Scientist: The target is a DUF3211 domain-containing protein from Sulfolobaceae: MSEVLNYTLQEIQEGKYKIETDEENLELILHPVLLKVFKKDDKYSFVVQNIISVNTDKPRFGPLCSSNTLNSRPAKIRKIEVLNEPKIVLKIDEKIFNIIIKVTNISIYPDYRDSFGSPCVMVSTVVLY

The starting design is a 63-residue minibinder: NEKTIVDYIEADSVDELEDVKEEIEEELGDYLDEEEIEKIIETIRFILEKGESISVYIQPEGL

Structure prediction before any mutation:
């Protein structure tokens, strides 16, 4: 049986990453949004949407980001430095949950640019608790 | 199951929030309910009020 739960947010920590590529260096901030919590078969599920901010040290303009961007060739990432790990702390019926948002993939598409001169970026995550 | 729903959103001003919300409702409304969209918009508002910009692919997850 699946049941949507009420909760109290206690803390949200954004993720912050410095990423070196062969073309440019990026700062990426990941803001997790907890959309819904539900329980099924005595197991909790946390629905999270991430919001991304990206800054580059070499801003330049190009074709705008779109779904077509995802078909282009991603940049080679040389190094990722994790400055902060994203997490959510919440309370359900007096129990505290520390939810880790683990980044599993970062893809950077330097041939396409946002309106601010940064490359288009896609981030994949998994939720751990 | 290979079908990924992705919408790309960017903004640098709270003045854009109504347009951002309308786009999310239009493109992702079959996958996100009104409460979920409001939570996304409130987070974007918070980010923009701090002077940051956003540049993100929104992909409904956990469905």
């Amino acid at each position: 049986m699946s049941e949507v739960l009420n909760y109290t947010l206690q803390e949200i920590q954004e993720g912050k990453y410095k990423i070196e590529t062969d073309e440019e260096n990026l700062e990426l901030i990941l803001h997790p949004v907890l959309l819904k919590v539900f329980k099924k078969d005595d197991k909790y599920s946390f629905v999270v949407q991430n919001i991304i901010s990206v800054n580059t040290d070499k801003p330049r303009f190009g074709p705008l980001c779109s779904s077509n961007t995802l078909n282009s060739r991603p940049a080679k990432i040389r190094k990722i430095e994790v400055l902060n790990e994203p997490k959510i702390v919440l309370k359900i019926d007096e129990k505290i949950f520390n939810i880790i948002i683990k980044v599993t993939n970062i893809s950077i598409y330097p041939d396409y640019r946002d309106s601010f001169g940064s490359p288009c970026v896609m981030v994949s995550t998994v939720v751990l608790y | 199951n290979e079908k990924t729903i992705v919408d790309y959103i960017e903004a640098d001003s709270v003045d854009e929030l109504e347009d951002v919300k309308e786009e999310i409702e239009e493109e992702l409304g079959d996958y996100l309910d009104e409460e979920e969209i409001e939570k996304i918009i409130e987070t974007i508002r918070f980010i923009l009020e701090k002077g940051e910009s956003i540049s993100v692919y929104i992909q409904p997850e956990g469905l």

Where do they meet?

Colleague: The binder's second strand pairs with the target strand around I52, while its second helix lies across target H31, V33, L35 and I51. Its first strand reaches target C65 and the loop from D114 to F116. The structures and binding effects here all come from computation, with no measurement behind them.

Scientist: Each candidate is compared with the parent sequence, the best design so far. Is Y57→Q tolerated without loss of predicted affinity?

Colleague: No, predicted affinity is lost. Y57, on the binder's second strand, rests against target V121 and M122 and hydrogen-bonds to T69 and the S66 backbone. Glutamine trades these for hydrogen bonds to Q49 and the V121 backbone, which probably cannot make up for a ring covering nonpolar surface.

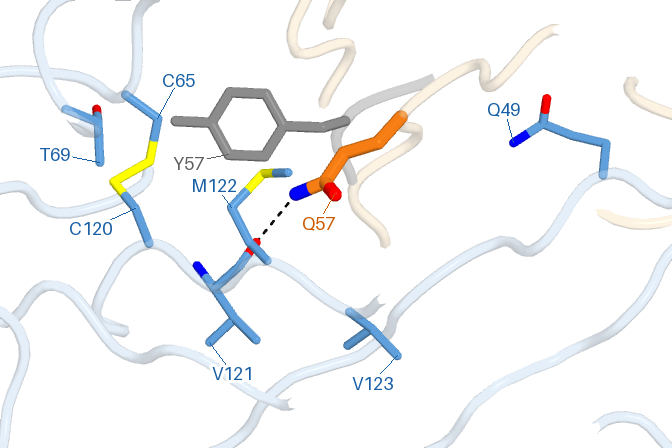
Y57→Q near target T69, V121 and M122, with the old side chain gray, the new one orange and target residues blue. Dashes in these pictures mark polar contacts in a single prediction; a bond that most other predictions lack is treated as absent in the text.

Scientist: Is Y8→M/E36→N/I47→F predicted to bind more strongly than the parent, or more weakly?

Colleague: Far more weakly, with no reliable placement on the target. In the parent, Y8 touches target C65, E36 forms a salt bridge with target K36, and I47 sits against target H31 and I51. The candidate removes that charge and reshapes the other side chains, so no single substitution can be blamed.

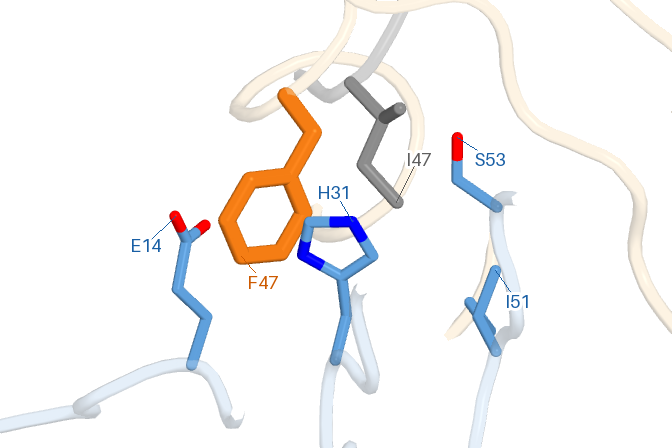
I47→F near target H31 and I51.

Scientist: Tell me whether I47→T improves predicted affinity.

Colleague: No, it drops sharply, and again the binding mode is uncertain. Threonine branches like isoleucine but is smaller and polar. This helix position probably needs a well-fitting hydrocarbon side chain against target H31 and I51.

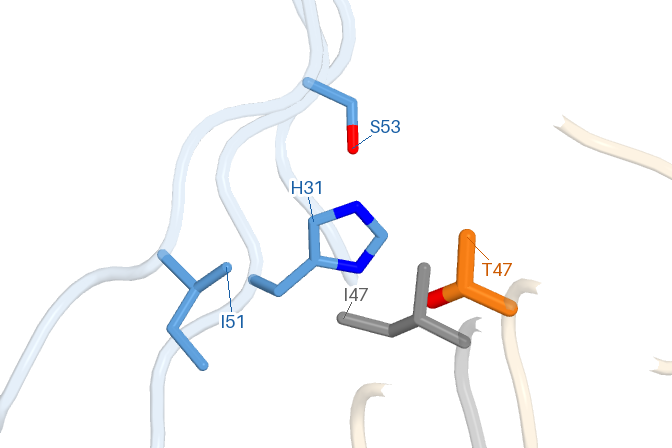
I47→T beside target H31, I51 and S53.

Scientist: Is Y8→Q tolerated?

Colleague: No, modelled affinity falls. Glutamine still reaches target C65 from the first strand, but binder I54 and V56 lose contact with target I51 and I52, respectively. Tyrosine may help seat the neighbouring strand.

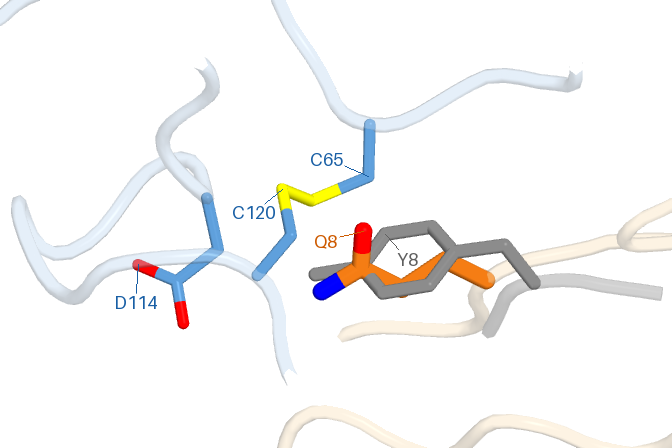
Y8→Q near target C65, D114 and C120.

Scientist: Does P60→D make a stronger binder or a weaker one?

Colleague: A weaker one, by prediction. P60, in the loop after the second strand, only grazes target Q49, and aspartate makes no lasting contact. Proline restricts backbone motion, so its value may lie in steadying the end of the strand.

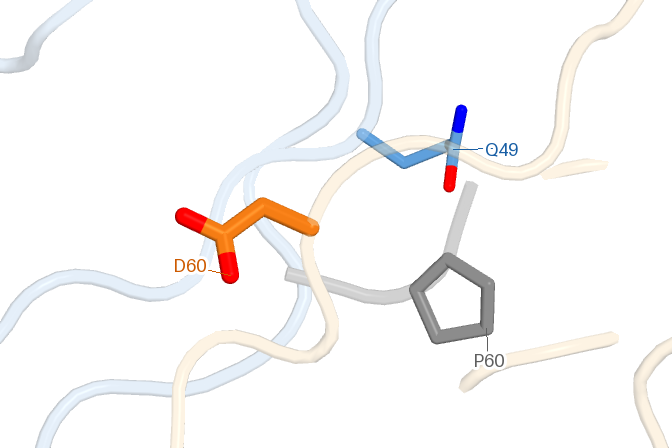
P60→D beside target Q49.

Scientist: Does I9→V improve affinity?

Colleague: Yes, predicted affinity improves greatly, and this becomes the parent sequence. Neither residue at this first-strand position keeps a contact with the target, and the only addition is binder Y57 touching target S66. That hardly explains so large a gain. The smaller valine may let the binder's own fold settle differently.

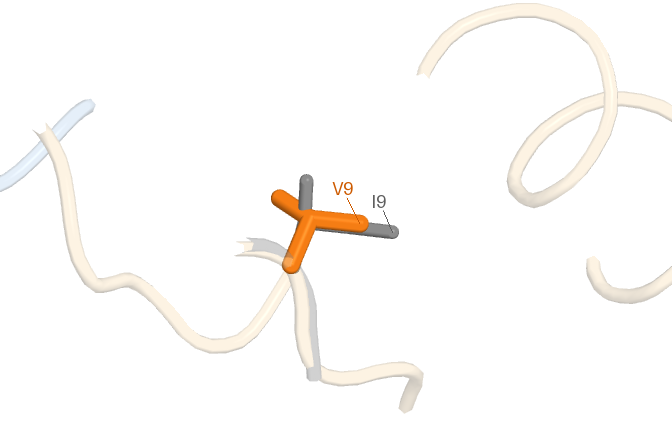
I9→V, with no target residue close enough to be drawn.

Scientist: With V9 in place, is Y8→F tolerated?

Colleague: No, much of the predicted affinity is lost. Phenylalanine keeps target C65 and adds S66, while binder E52 and Y57 lose hydrogen bonds to the target. Only a hydroxyl has been removed, and it had no evident target partner, so the contacts leave the size of the loss unexplained.

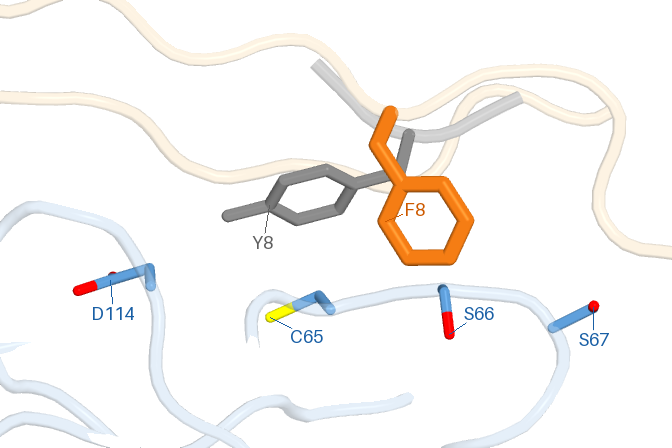
Y8→F near target C65, S66 and S67.

Scientist: Which describes Y8→W/D12→M/I58→L, stronger or weaker?

Colleague: Much weaker, as modelled. Tryptophan reaches beyond target C65 to S66, C120 and V121, while M12 and L58 retain their predecessors' contacts with target F116 and Q49. However, binder Y57 loses target S66 and binder V56 loses target I52. The larger ring may displace the second strand, though these substitutions cannot be separated.

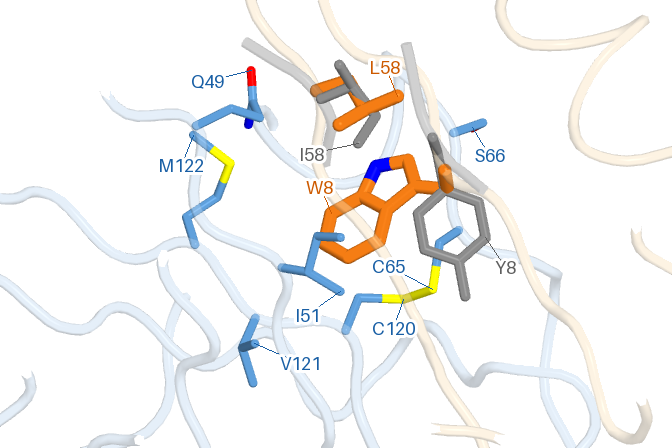
Y8→W and I58→L near target Q49, I51, C65 and V121.

Scientist: Tell me whether Y57→F improves affinity.

Colleague: Yes, computed affinity improves, and F57 joins the parent sequence. The tyrosine's hydrogen bonds to target Q49 and S66 disappear, but the ring stays against S66, L70, C120, V121 and M122 and now touches T69. Together with the glutamine result, this suggests that the largely nonpolar patch values the ring above hydrogen bonding.

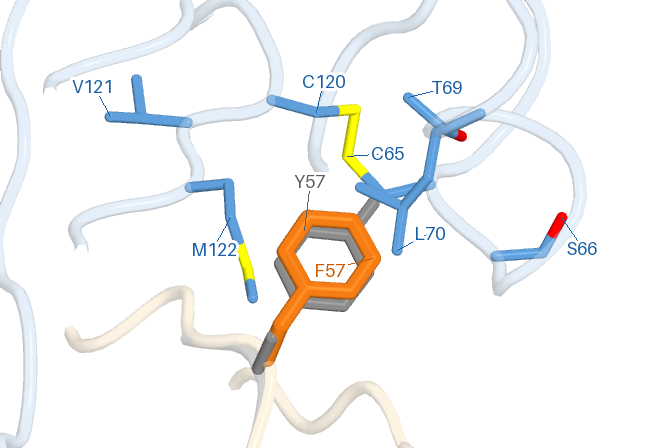
Y57→F among target S66, T69, L70, C120, V121 and M122.

Scientist: Is D12→K tolerated?

Colleague: Yes, with predicted affinity essentially unchanged, so the parent keeps D12. Either side chain leans on target F116 from a binder loop. Neither forms a salt bridge with the target, which may be why reversing the charge matters little.

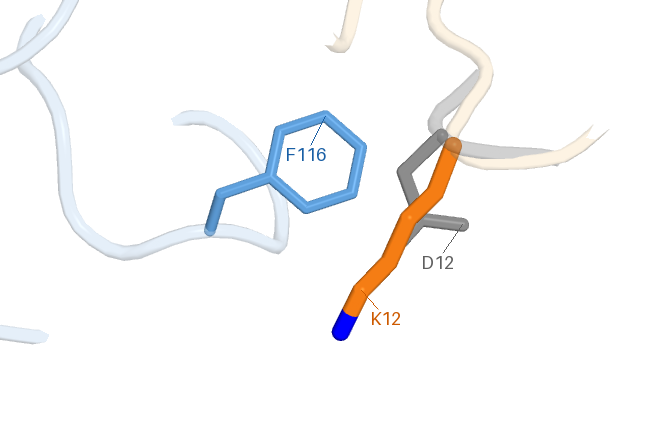
D12→K beside target F116.

Scientist: Is E36→R/I47→P/K50→R stronger or weaker than the parent?

Colleague: Far weaker in the prediction, and it finds no dependable binding position. All three lie in the second helix. Arginine at 36 would put a positive charge by target K36, and proline at 47 could distort the helix over target H31 and I51. Arginine at 50 keeps the charge that pairs with target E14. The first two look more disruptive, but neither is isolated here.

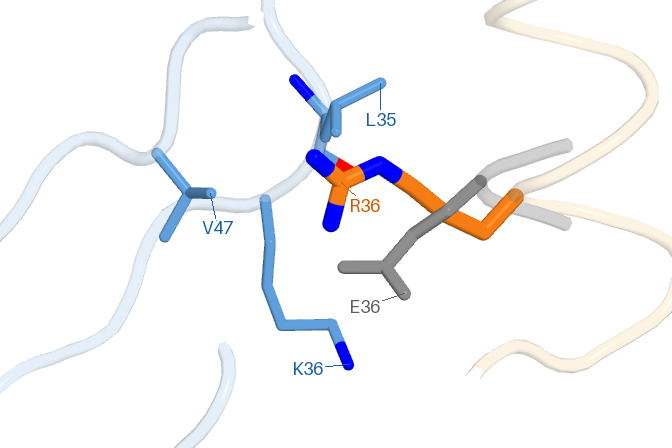
E36→R laid onto the parent's pose, near target L35, K36 and V47.

Scientist: Does S55→N improve affinity?

Colleague: No, predicted affinity drops. Asparagine preserves this strand position's backbone pairing with target I52 and its hydrogen bond to target D114, and adds one to the backbone of target P119. Farther away, binder D33 loses its salt bridge with target K36. The longer side chain may shift the binder at a cost exceeding the new bond's worth.

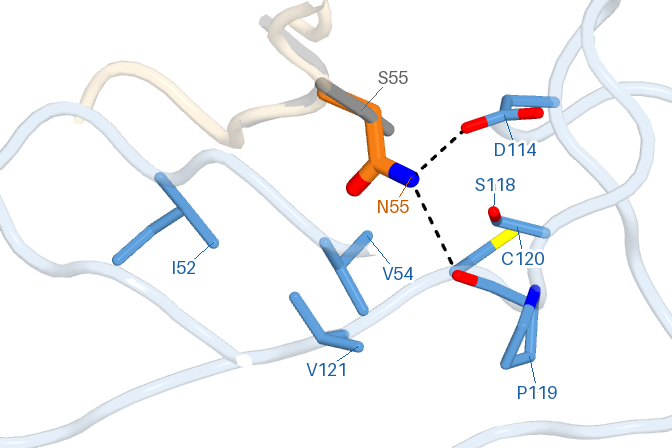
S55→N near target I52, D114 and P119.

Scientist: Is Y8→R tolerated?

Colleague: No, the predicted loss is large. Arginine still touches target C65, but binder K50 loses its salt bridge to target E14, and binder E10 fits less closely against target S115. Polar, aromatic and charged replacements all keep the C65 contact, so it cannot alone explain the preference for tyrosine.

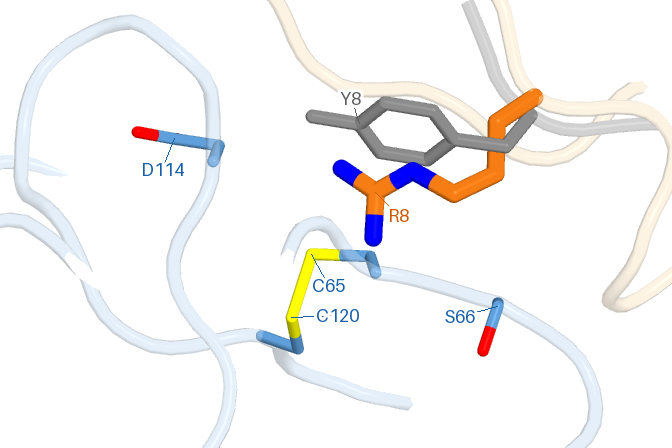
Y8→R near target C65, S66 and D114.

Scientist: Does S53→K in the binder strengthen or weaken binding?

Colleague: Neither; it is predicted to bind equivalently, and the parent stays. This loop residue keeps its backbone hydrogen bond to the target's own S53 and its contact with target F116. Lysine adds a hydrogen bond to target N55, perhaps worth little because water competes for such groups.

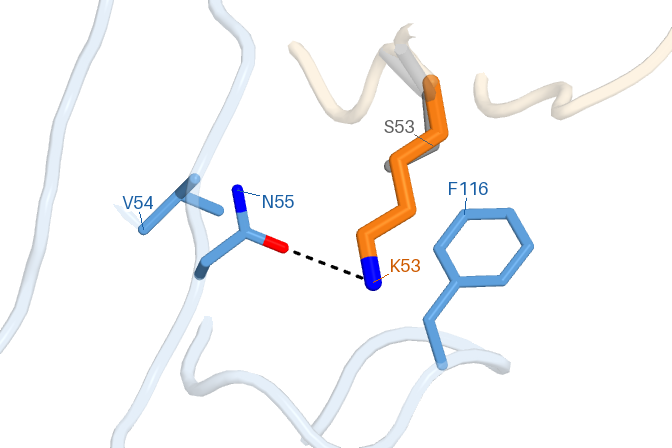
S53→K near target V54, N55 and F116.

Scientist: Tell me whether I40→A improves affinity.

Colleague: No, modelled affinity falls steeply. I40 extends from the second helix to target L35 and Q49, whereas alanine only brushes V33 and L35. Binder D33, E36 and K39 also lose interactions with target K36 or L35. Removing the bulk probably leaves a gap and unsettles this end of the helix.

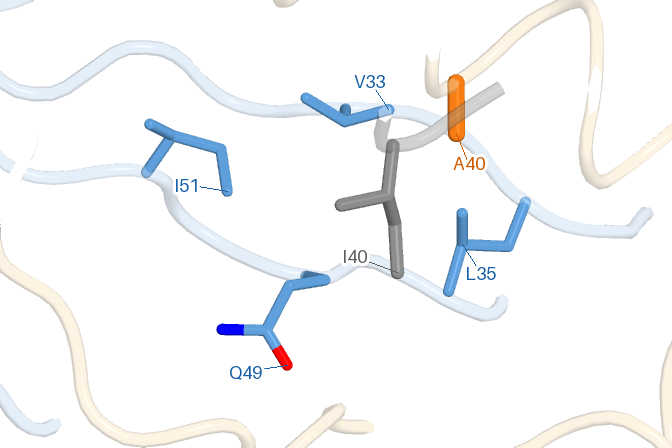
I40→A near target V33, L35, Q49 and I51.

Scientist: Is E52→I/S53→K/V56→T tolerated?

Colleague: Yes, and predicted affinity even improves, so all three enter the parent sequence. In the loop, isoleucine gives up the glutamate's hydrogen bonds to target H31 and S53 and makes only light contact, but it removes a negative charge near target E14. K53 again bonds to target N55. On the strand, threonine keeps valine's contacts with target I51 and I52 and adds a hydrogen bond to that I52's backbone. Since S53→K alone is neutral, the gain may come from relieved repulsion, the threonine bond or the combination.

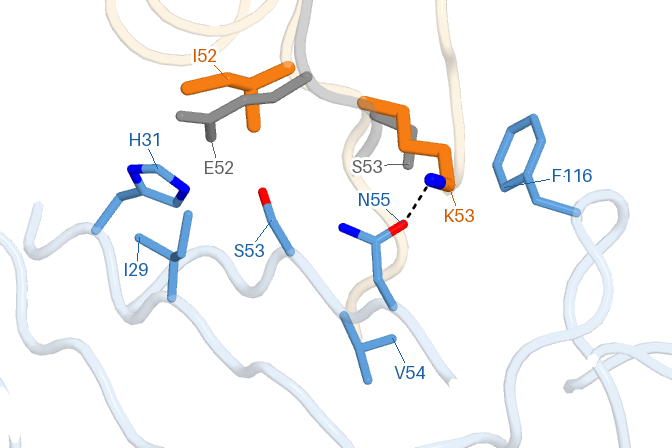
E52→I and S53→K near target I29, H31, N55 and F116.

Scientist: Is K39→E stronger or weaker than this parent?

Colleague: Neither; computed affinity is about the same, and K39 stays. Glutamate loses the lysine's hydrogen bonds to target Y7 and the L35 backbone, but still lies against L35 and adds V33. Those bonds from the helix seem dispensable, or the new contact offsets them.

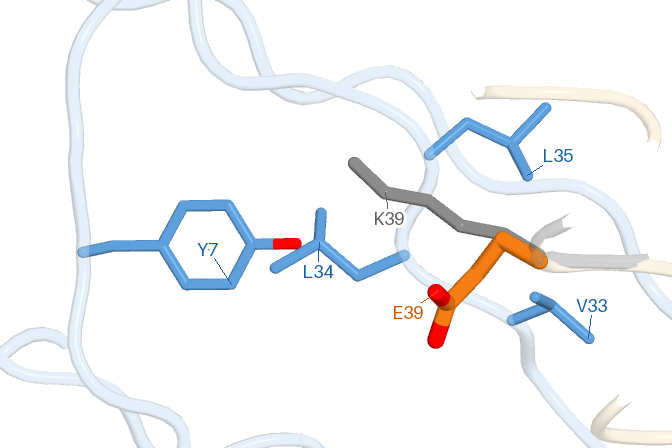
K39→E near target Y7, V33 and L35.

Scientist: Does D12→F improve affinity?

Colleague: No, predicted affinity is steady, and D12 remains. Phenylalanine touches target F116 just as aspartate and lysine do. Bringing aromatic rings together can help, but this loop position appears fairly indifferent to side-chain chemistry.

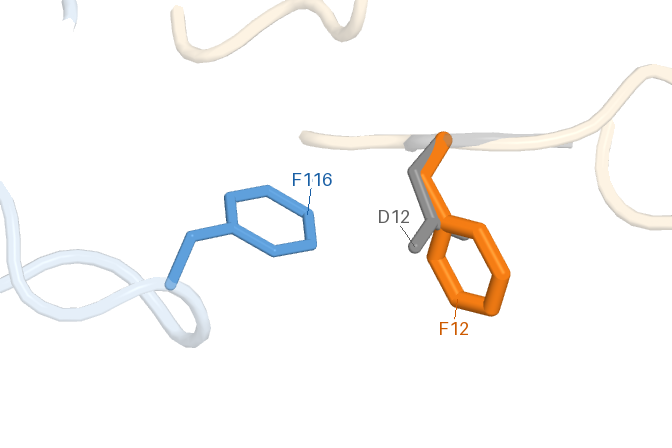
D12→F beside target F116.

Scientist: Which design is best overall?

Colleague: The one carrying I9→V/E52→I/S53→K/V56→T/Y57→F, which has a confidently modelled interface and is predicted to bind far better than the start: NEKTIVDYVEADSVDELEDVKEEIEEELGDYLDEEEIEKIIETIRFILEKGIKISTFIQPEGL

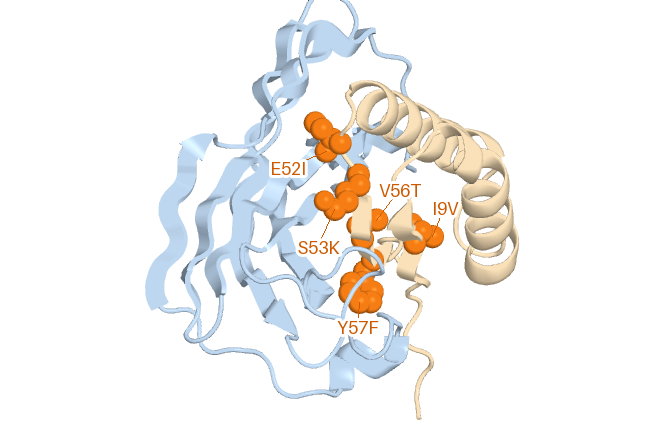
The final complex, with the target pale blue, the binder pale orange and side chains that differ from the start as orange spheres.

Scientist: What does this target want from a binder?

Colleague: The predictions favor a strand paired with target I52, flanked by a helix with substantial nonpolar side chains: I40 against target L35 and Q49, and I47 against target H31 and I51. On that strand they favor a small serine at 55 beside target D114 and phenylalanine at 57 over target L70, V121 and M122, with proline at 60 just beyond. On the first strand they prefer tyrosine at 8 and valine at 9, for reasons the contacts leave open. I52, K53 and T56 in the binder are favored as a set.

Binder positions 12, 39 and 53 accept quite different side chains with little predicted effect. Keeping an acid at 36 and a base at 50, opposite target K36 and E14, is prudent, though neither is changed alone. The predictions argue against shrinking the helix's nonpolar anchors, replacing Y8 or giving up the ring at 57, and an extra hydrogen bond is no guarantee of a better design.